# Redesigning a minibinder against PemK

The target is the growth inhibitor PemK from Candidatus Diapherotrites.

Target sequence: MNSLSFEQGEIIVAPIPFSNQFSAKIRPALVISKKEYNDKTEDIIVLKITSKGKDYPFDIQLKEKDLTDGKLTQESVIQTDFPVVIEKRSISQSIGKISKEKLKEVKQKIKELYEL

Starting binder sequence: DIERIVRELESMPRRERRRKIREILRDLFGEEKFRELKRRAKELGPPDDDAPNFFSGDPEFNAAFLLAAAEDDDVEDDILIRQLAHILQ

Predicted complex (target, then binder):
């Protein structure tokens, strides 16, 4: 019902632009900005999810067991070093949610990236 | 029976398979909703080439996503059949 209320750990589908802003194609992404931020802004911060990840040190494997909602049919990685700001209005659907344990792993990797 | 439908789809030529998938969705959702789902599929556009396949709890979104994927000849039919099977569950 409330399509503009997003929680940290949700997986959404949206057109997400990369360096080439002309062609934003739809893809899943992980909401990493916290709910209080998401509720008060027109934008949210997401992490890129890809089926073609390599074994880079800041990629986190995402498997079906890591989802508390939604279903994954391909092995994927969450790219913790690839945050993207997107408009909430561009989000087509919330399609899932990762477990608290996986979210903690993601946040720990982000802390490592920023030396926090 | 979902398994029977999957076997039937796997046994037919590609173009007939995609037409049958659309027929199944039209029958499942009805004519008016099916037209809406086709519009949503157009608005979604094609998935990114490295985007993993996910399913939501919303069967209408899953159907629109399947229709969008079915318009892309580069998407493999076994993926489309799997997506349909999930929708029919």
């Amino acid at each position: 019902m409330n399509s503009l209320s997003f929680e940290q750990g949700e997986i959404i589908v949206a057109p997400i632009p990369f360096s080439n802003q002309f062609s934003a194609k739809i893809r899943p992404a992980l909401v990493i900005s916290k709910k209080e931020y998401n509720d008060k802004t027109e934008d949210i911060i997401v992490l890129k999810i890809t089926s073609k990840g390599k074994d880079y040190p800041f990629d986190i494997q995402l498997k079906e067991k890591d989802l508390t909602d939604g279903k994954l049919t391909q092995e994927s990685v969450i790219q913790t070093d690839f945050p993207v700001v997107i408009e909430k209005r561009s989000i087509s659907q919330s399609i899932g949610k990762i477990s608290k344990e996986k979210l903690k792993e993601v946040k720990q990797k982000i802390k490592e990236l920023y030396e926090l | 029976d979902i398994e029977r439908i999957v076997r039937e789809l796997e046994s037919m030529p590609r173009r007939e398979r995609r037409r049958k998938i659309r027929e199944i969705l039209r029958d499942l959702f009805g004519e008016e909703k099916f037209r809406e789902l086709k519009r949503r599929a157009k608005e979604l556009g094609p998935p990114d080439d490295d985007a993993p396949n996910f399913f939501s709890g919303d069967p209408e979104f899953n159907a629109a996503f399947l229709l969008a994927a079915a318009e892309d000849d580069d998407v493999e039919d076994d993926i489309l059949i799997r997506q349909l099977a999930h929708i029919l569950q």

Every structure and binding effect described here is predicted by computer, not measured.

## The central loop and its flanking helices

Is R82K, at a binder arginine in helix 6 that only grazes the target's Thr73, likely to hurt the interaction? No, predicted binding stays about level with the baseline, meaning the best design so far, here the starting sequence. Lys82 makes no lasting contact, while the binder's Pro46 picks up the target's Lys25. Exchanging positive side chains at the edge of the site probably matters little. Only improvements are carried forward, so Arg82 stays.

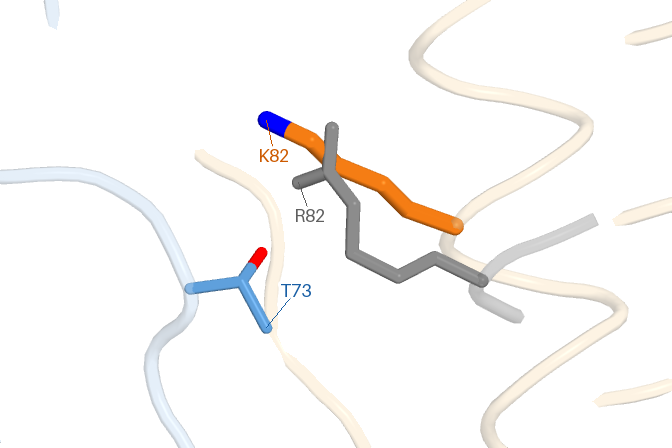
R82K near the target's Thr73, with the old side chain in gray, the new one in orange and the target in blue. Here and below, any dashes link polar atoms that lie close in one sampled model; the description keeps to bonds found in a majority of the models.

How does N53L rank against the baseline, given that the binder's Asn53, in helix 4, hydrogen-bonds to the target's Thr73 and Gln74? The two are predicted to be about level. Leu53 loses the bonds to Gln74 but keeps the backbone bonds to Thr73 and rests against that residue. The backbone seems to do much of the work here.

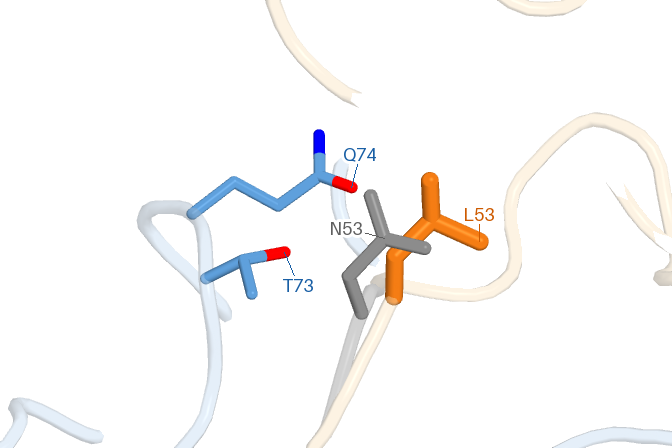
N53L beside the target's Thr73 and Gln74.

Is F61R/F65R/R82E expected to strengthen binding? In the binder's helix 5, Phe61 lies against the target's Val13, Gln93 and Ile95, and Phe65 against its Ile26; the binder's Arg82 grazes the target's Thr73. No, predicted binding is far weaker, and the binder cannot be placed reliably. Putting charges against a largely nonpolar patch is a plausible cause, though the three changes cannot be separated.

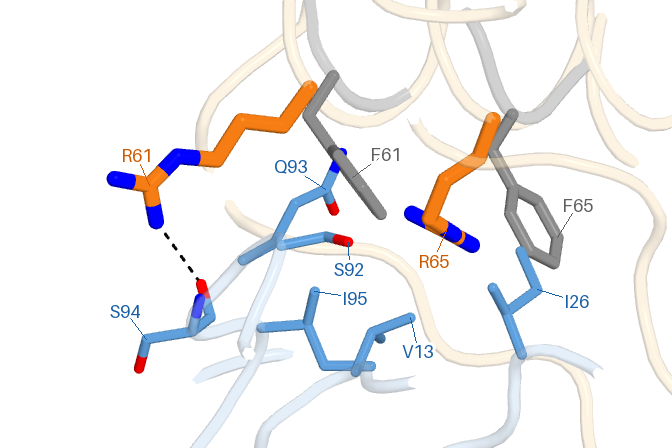
F61R and F65R with the target's Val13, Ile26, Gln93 and Ile95.

Is L44G/A51F/D58F predicted to bring stronger binding than the baseline? The binder's Leu44 (helix 3) touches the target's Ile26, Ala51 (helix 4) meets the target's Arg27, and Asp58, in the central loop between helices 4 and 5, brushes the target's Gln93. No, binding is expected to weaken greatly, and no trustworthy complex emerges. Glycine may loosen helix 3, or a ring may not fit where alanine sat, but no single change can be blamed.

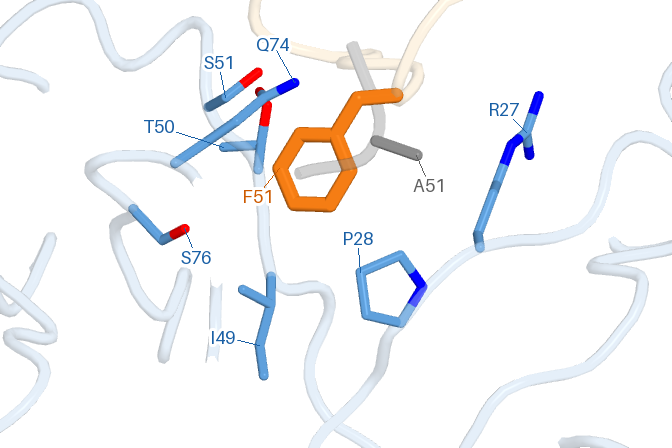
A51F among the target's Arg27, Pro28, Ile49 and Thr50.

Is L44M/D58T/F61L computed to be affinity-enhancing, affinity-reducing or neutral? It alters the binder residues that meet the target's Ile26, brush its Gln93, and cover its Val13, Gln93 and Ile95, respectively. It is predicted to reduce affinity sharply, again leaving the binder's position uncertain. Positions 44 and 61 remain hydrophobic, so shape may matter as well as greasiness, although losing Asp58 could also contribute.

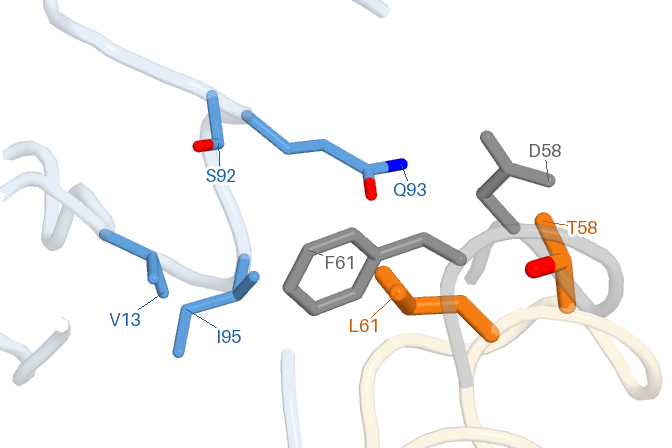
F61L and D58T near the target's Val13, Gln93 and Ile95.

Is F54L likely to hurt, when the binder's loop residue Phe54 nestles among the target's Ile11, Pro28, Leu67, Leu72 and Ile95? No, the modelled interaction stays about the same. Leu54 reaches all of these except Leu67, and the binder's Asp48 gains contact with the target's Phe18. This pocket apparently accepts a sizeable nonpolar side chain without requiring a ring.

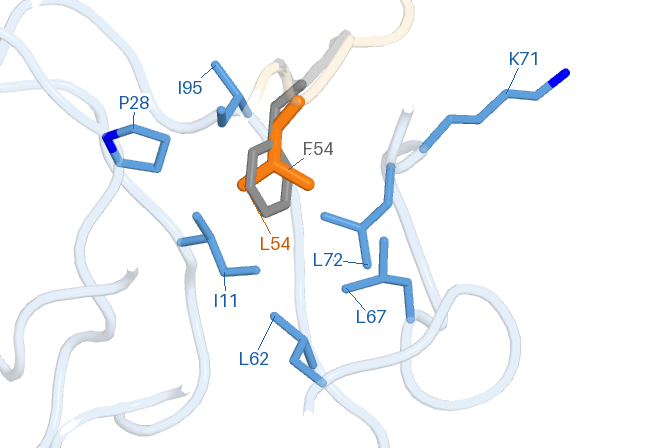
F54L among the target's Ile11, Pro28, Leu67, Leu72 and Ile95.

Where does R40F rank, replacing a binder arginine in helix 3 that only just reaches the target's Gln93? Its predicted binding is roughly level with the baseline. Phe40 finds no steady partner. Elsewhere, the binder's Asn53 settles against the target's Thr73, and the binder's Phe54 loses the target's Leu67. A hydrophobic group presumably adds little when it has nothing to cover.

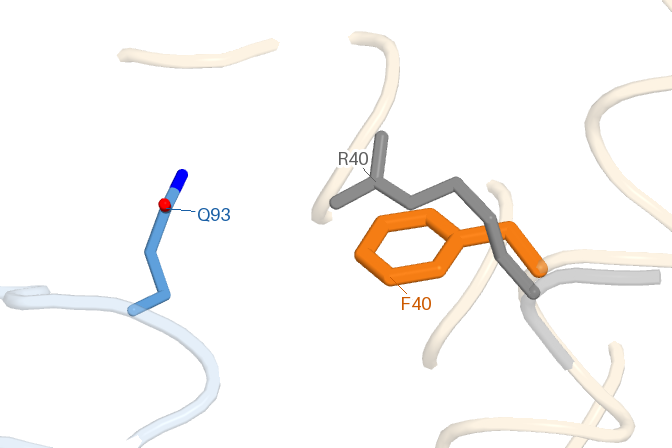
R40F near the target's Gln93.

Does G57P, at a glycine in the binder's central loop with no steady target contact, strengthen modelled binding? Yes, predicted binding improves, and G57P joins the baseline. Pro57 rests on the target's Ile95, and the binder's Pro46, Pro52 and Asn53 add contacts with the target's Lys25, Leu72 and Thr73, respectively. In exchange, the binder's Phe54 loses the target's Ile11 and Leu67, and its Phe61 loses Ile95. Proline may help by stiffening the loop while supplying some nonpolar surface.

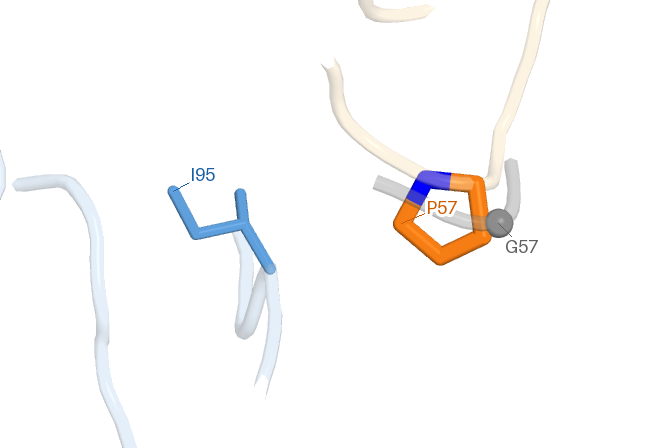
G57P beside the target's Ile95.

## Helix 4 and the loops on either side

Is P52R expected to bind more strongly than this baseline, in which the binder's Pro52 sits against the target's Pro28, Ile49, Thr50, Leu72 and Ser76? Yes, predicted binding is stronger, and the change is kept. Arg52 itself merely skims the target's Thr73, but its neighbours rearrange. The binder's Asp49 forms a salt bridge with the target's Lys52. The binder's Asp50 settles onto the target's Pro28 and Thr50, giving up salt bridges to the target's Arg27 and Lys48 and a backbone bond to its Ser51. Removing proline may let helix 4 seat differently; arginine's own contact does not explain the gain.

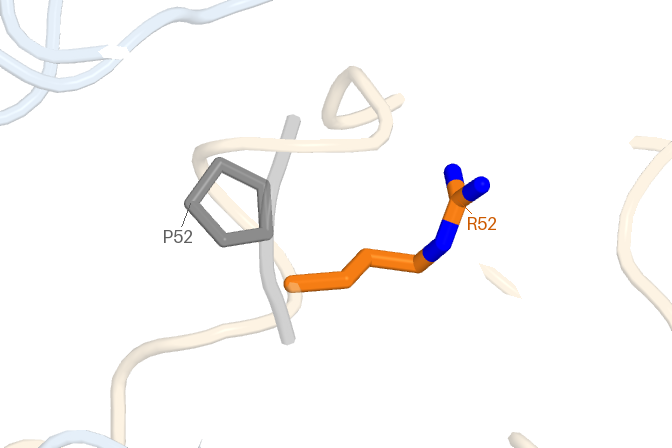
P52R, with the old binder laid onto the new pose.

Does D48S/H86G enhance predicted affinity, reduce it or leave it alone? The binder's loop residue Asp48 touches the target's Lys25, forms a salt bridge with its Arg27 and pairs backbones with its Ile26, while the binder's His86, in helix 6, leans on the target's Lys71. The pair is computed to be about neutral and is not kept. Ser48 retains the packing and backbone pairing, trading the salt bridge for another hydrogen bond to the Ile26 backbone. Gly86 loses Lys71. Gains and losses may cancel.

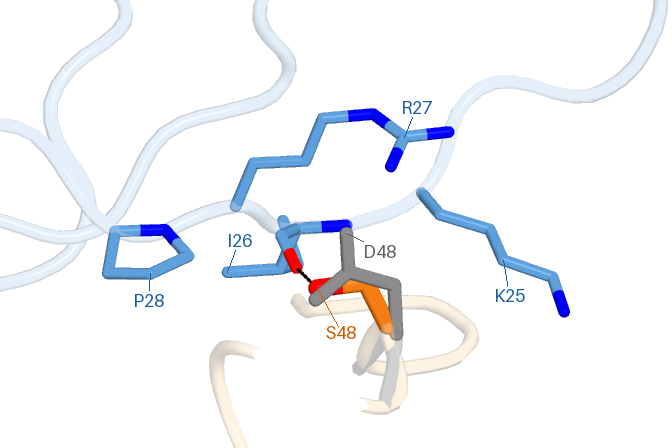
D48S alongside the target's Lys25, Ile26 and Arg27.

Is D58N/F61H likely to hurt, now that the binder's Asp58 hydrogen-bonds to the target's Gln93 and the binder's Phe61 covers the target's Gln93 and Ile95? Yes, it is predicted to hurt. Asn58 loses its hold and His61 keeps only Gln93. New contacts from the binder's Leu44 and Phe65 to the target's Gln93 and Val13 do not appear to compensate. The lost hydrogen bond, the more polar ring, or both could be responsible.

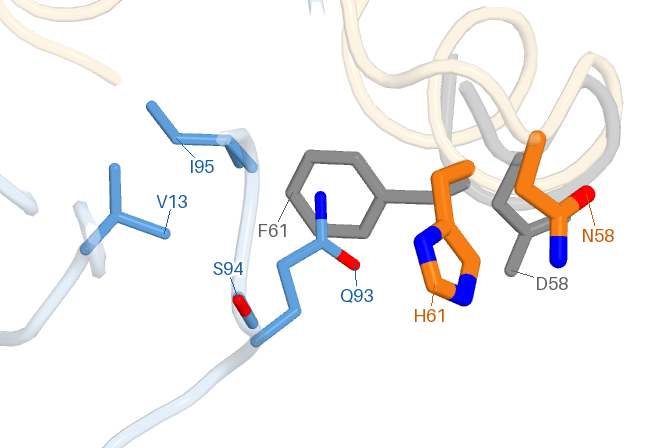
F61H and D58N with the target's Val13, Gln93 and Ile95.

How should F55V rank, given that the binder's loop residue Phe55 pairs backbones with the target's Lys71 and lies against its Thr73? It is predicted to be about level with the baseline. Val55 keeps the backbone bond but not the Thr73 contact. The binder's Asp72 and His86 lose the target's Lys25 and Lys71, respectively, while the binder's Pro57 regains the target's Ile95. The ring itself seems dispensable.

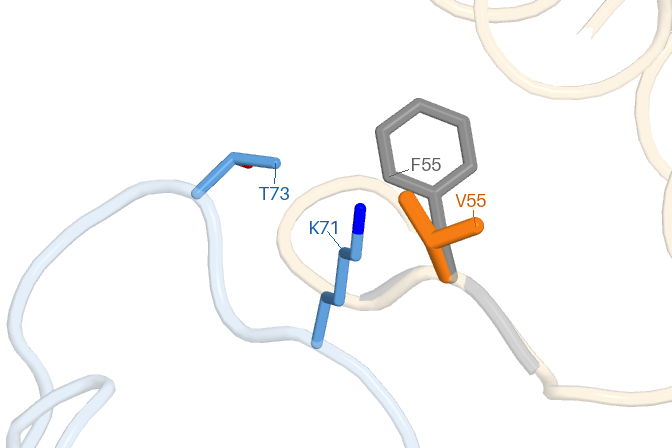
F55V beside the target's Lys71 and Thr73.

Is F55K, replacing the same ring next to the target's Lys71 and Thr73, predicted to strengthen binding? No, modelled binding gets weaker. As with valine, the backbone bond survives, while the Thr73 packing and the contact from the binder's His86 disappear. Since valine tolerates those losses, the likelier cause is lysine itself, perhaps its positive charge close to the target's Lys71.

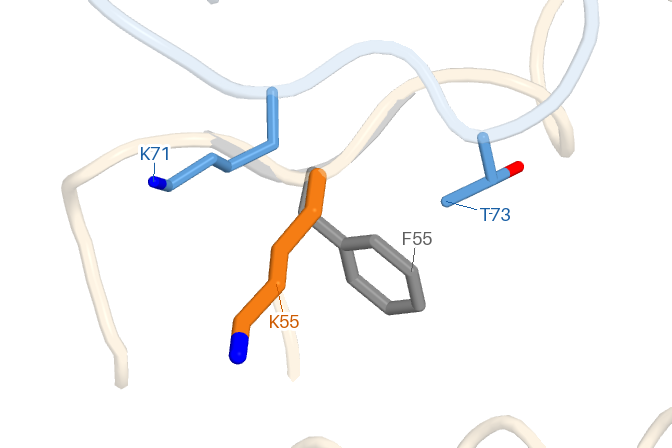
F55K beside the target's Lys71 and Thr73.

Is D50L expected to give stronger binding than the baseline, where the binder's Asp50 in helix 4 touches the target's Pro28 and hydrogen-bonds to its Thr50 and Ser51? No, predicted binding falls steeply. Leu50 lies against the target's Pro28, Ile49 and Thr50, but its side chain cannot form hydrogen bonds. The binder's Asp49, Asn53 and Phe54 also lose their links to the target's Lys52, Ser51 and Ile49, although Asn53 gains bonds to the target's Thr73 and Gln74. Aspartate appears to organise a polar network that nonpolar packing cannot replace.

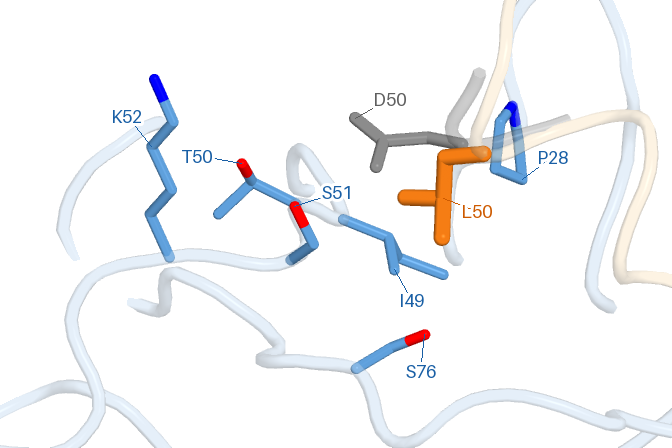
D50L among the target's Pro28, Ile49, Thr50 and Ser51.

## Helix 3 and the surrounding surface

Is L44P modelled as affinity-enhancing, affinity-reducing or neutral, with the binder's Leu44 now only brushing the target's Ile26 and Ser92? It is predicted to reduce affinity greatly. Pro44 touches Ile26 and the binder's Phe61 gains the target's Val13, so the contacts do not explain the drop. Proline lacks the backbone hydrogen that helps hold a helix together, and probably disturbs helix 3.

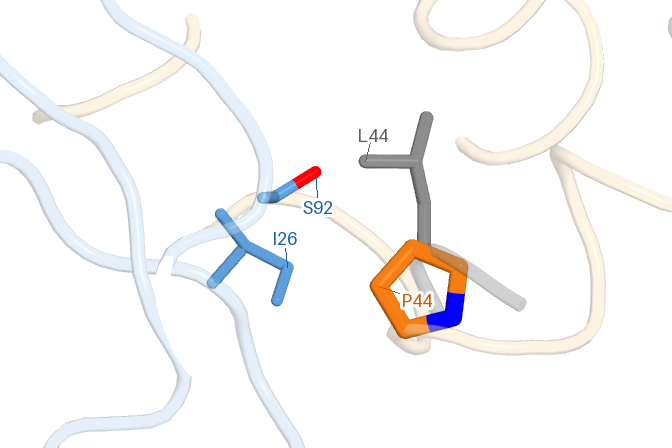
L44P near the target's Ile26 and Ser92.

Is E36A/D48S likely to hurt? The binder's Glu36, in helix 3, has no steady target contact, while its Asp48 lies along the target's Lys25, Ile26 and Arg27, forming a salt bridge with the last. No, it is expected to help, and both changes enter the baseline. Ser48 again swaps the salt bridge for a bond to the Ile26 backbone, and the binder's Arg40 now hydrogen-bonds to the target's Gln93 and Ser92 backbone. The binder's Asp72 loses its salt bridge to Lys25. Removing Glu36 may free Arg40, one helical turn away, but neither change is tested alone.

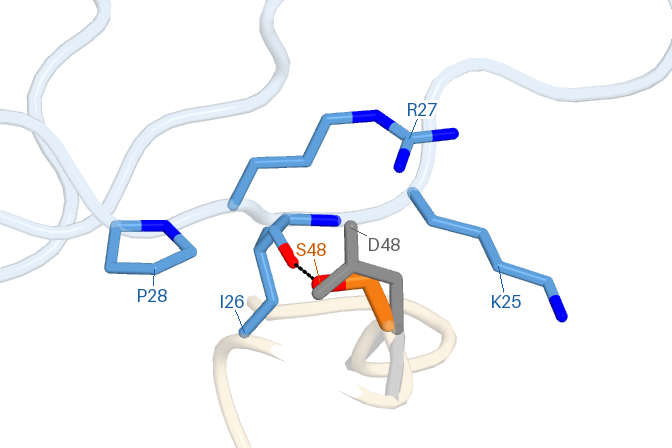
D48S with the target's Lys25, Ile26, Arg27 and Pro28.

How does E16A/R52L/A85R rank? The binder's Glu16 (helix 2) and Ala85 (helix 6) have no lasting target contact, and its Arg52 skims the target's Thr73. The design ranks above the baseline in predicted binding, and all three changes are kept. Leu52 still only skims Thr73, and Ala16 and Arg85 find no partner, though the binder's Asp72 recovers its salt bridge with the target's Lys25. Direct contacts explain little; altered overall charge or helix stability might contribute.

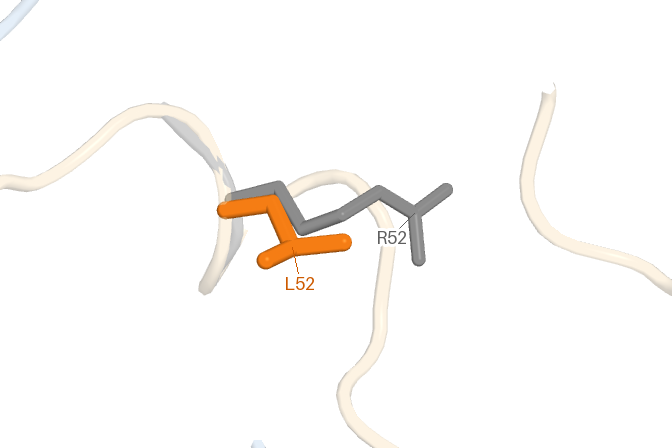
R52L in the binder, with no target residue near enough to be drawn.

Is N53D/F61G/F65Y expected to strengthen binding? The binder's Asn53 bonds to the target's Ser51 and Thr73 and touches its Gln74, while the binder's Phe61 covers the target's Gln93 and Ile95, and the binder's Phe65 meets the target's Ile26. No, predicted binding is far weaker. Asp53 keeps the same contacts, and Tyr65 spreads onto the target's Val13, Gln93 and Ile95, but Gly61 hardly reaches Gln93. Despite some new contacts elsewhere, the binder's Arg40 and Asp58 lose hydrogen bonds to the target's Ser92 and Gln93, respectively. Losing the Phe61 ring is a plausible cause, though it is not isolated.

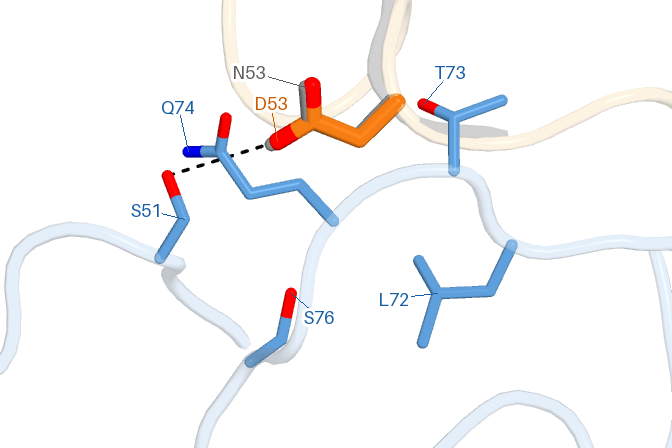
N53D near the target's Ser51, Thr73 and Gln74.

## The whole interface

The best design carries E16A/E36A/D48S/P52L/G57P/A85R and is predicted to bind far better than the start, with a confidently modelled interface.

Final binder sequence: DIERIVRELESMPRRARRRKIREILRDLFGEEKFRALKRRAKELGPPSDDALNFFSPDPEFNAAFLLAAAEDDDVEDDILIRQLRHILQ

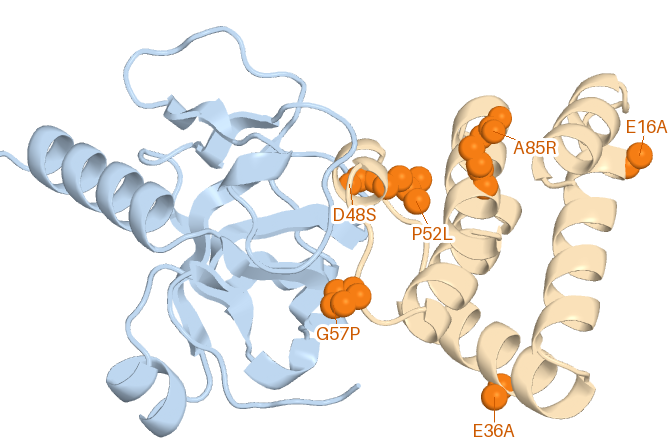
The final complex, with the target in pale blue, the binder in pale orange and side chains that differ from the start as orange spheres.

What does PemK want from a binder? The predictions favor a nonpolar side chain at binder position 54, in the pocket around the target's Ile11, Pro28, Leu72 and Ile95; phenylalanine and leucine fare alike where compared. They also favor keeping the binder's Phe61 over the target's Gln93 and Ile95, and the binder's Phe65 on the target's Ile26. Every design replacing either ring fares worse, though always with other changes present.

Around this core, the predictions favor hydrogen bonds: from the binder's Asp50 to the target's Thr50 and Ser51, and from the binder's Arg40 and Asp58 to the target's Gln93. Binder positions 48, 53 and 55 pair backbones with the target's Ile26, Thr73 and Lys71 and allow some side-chain variety, with Ser48 favored in company with Ala36. Proline suits the binder's loop at 57, while position 52 does better without it. The changes to avoid in the binder are proline at 44, lysine at 55, leucine in place of Asp50 and, probably, charged or smaller residues in place of the helix 5 rings.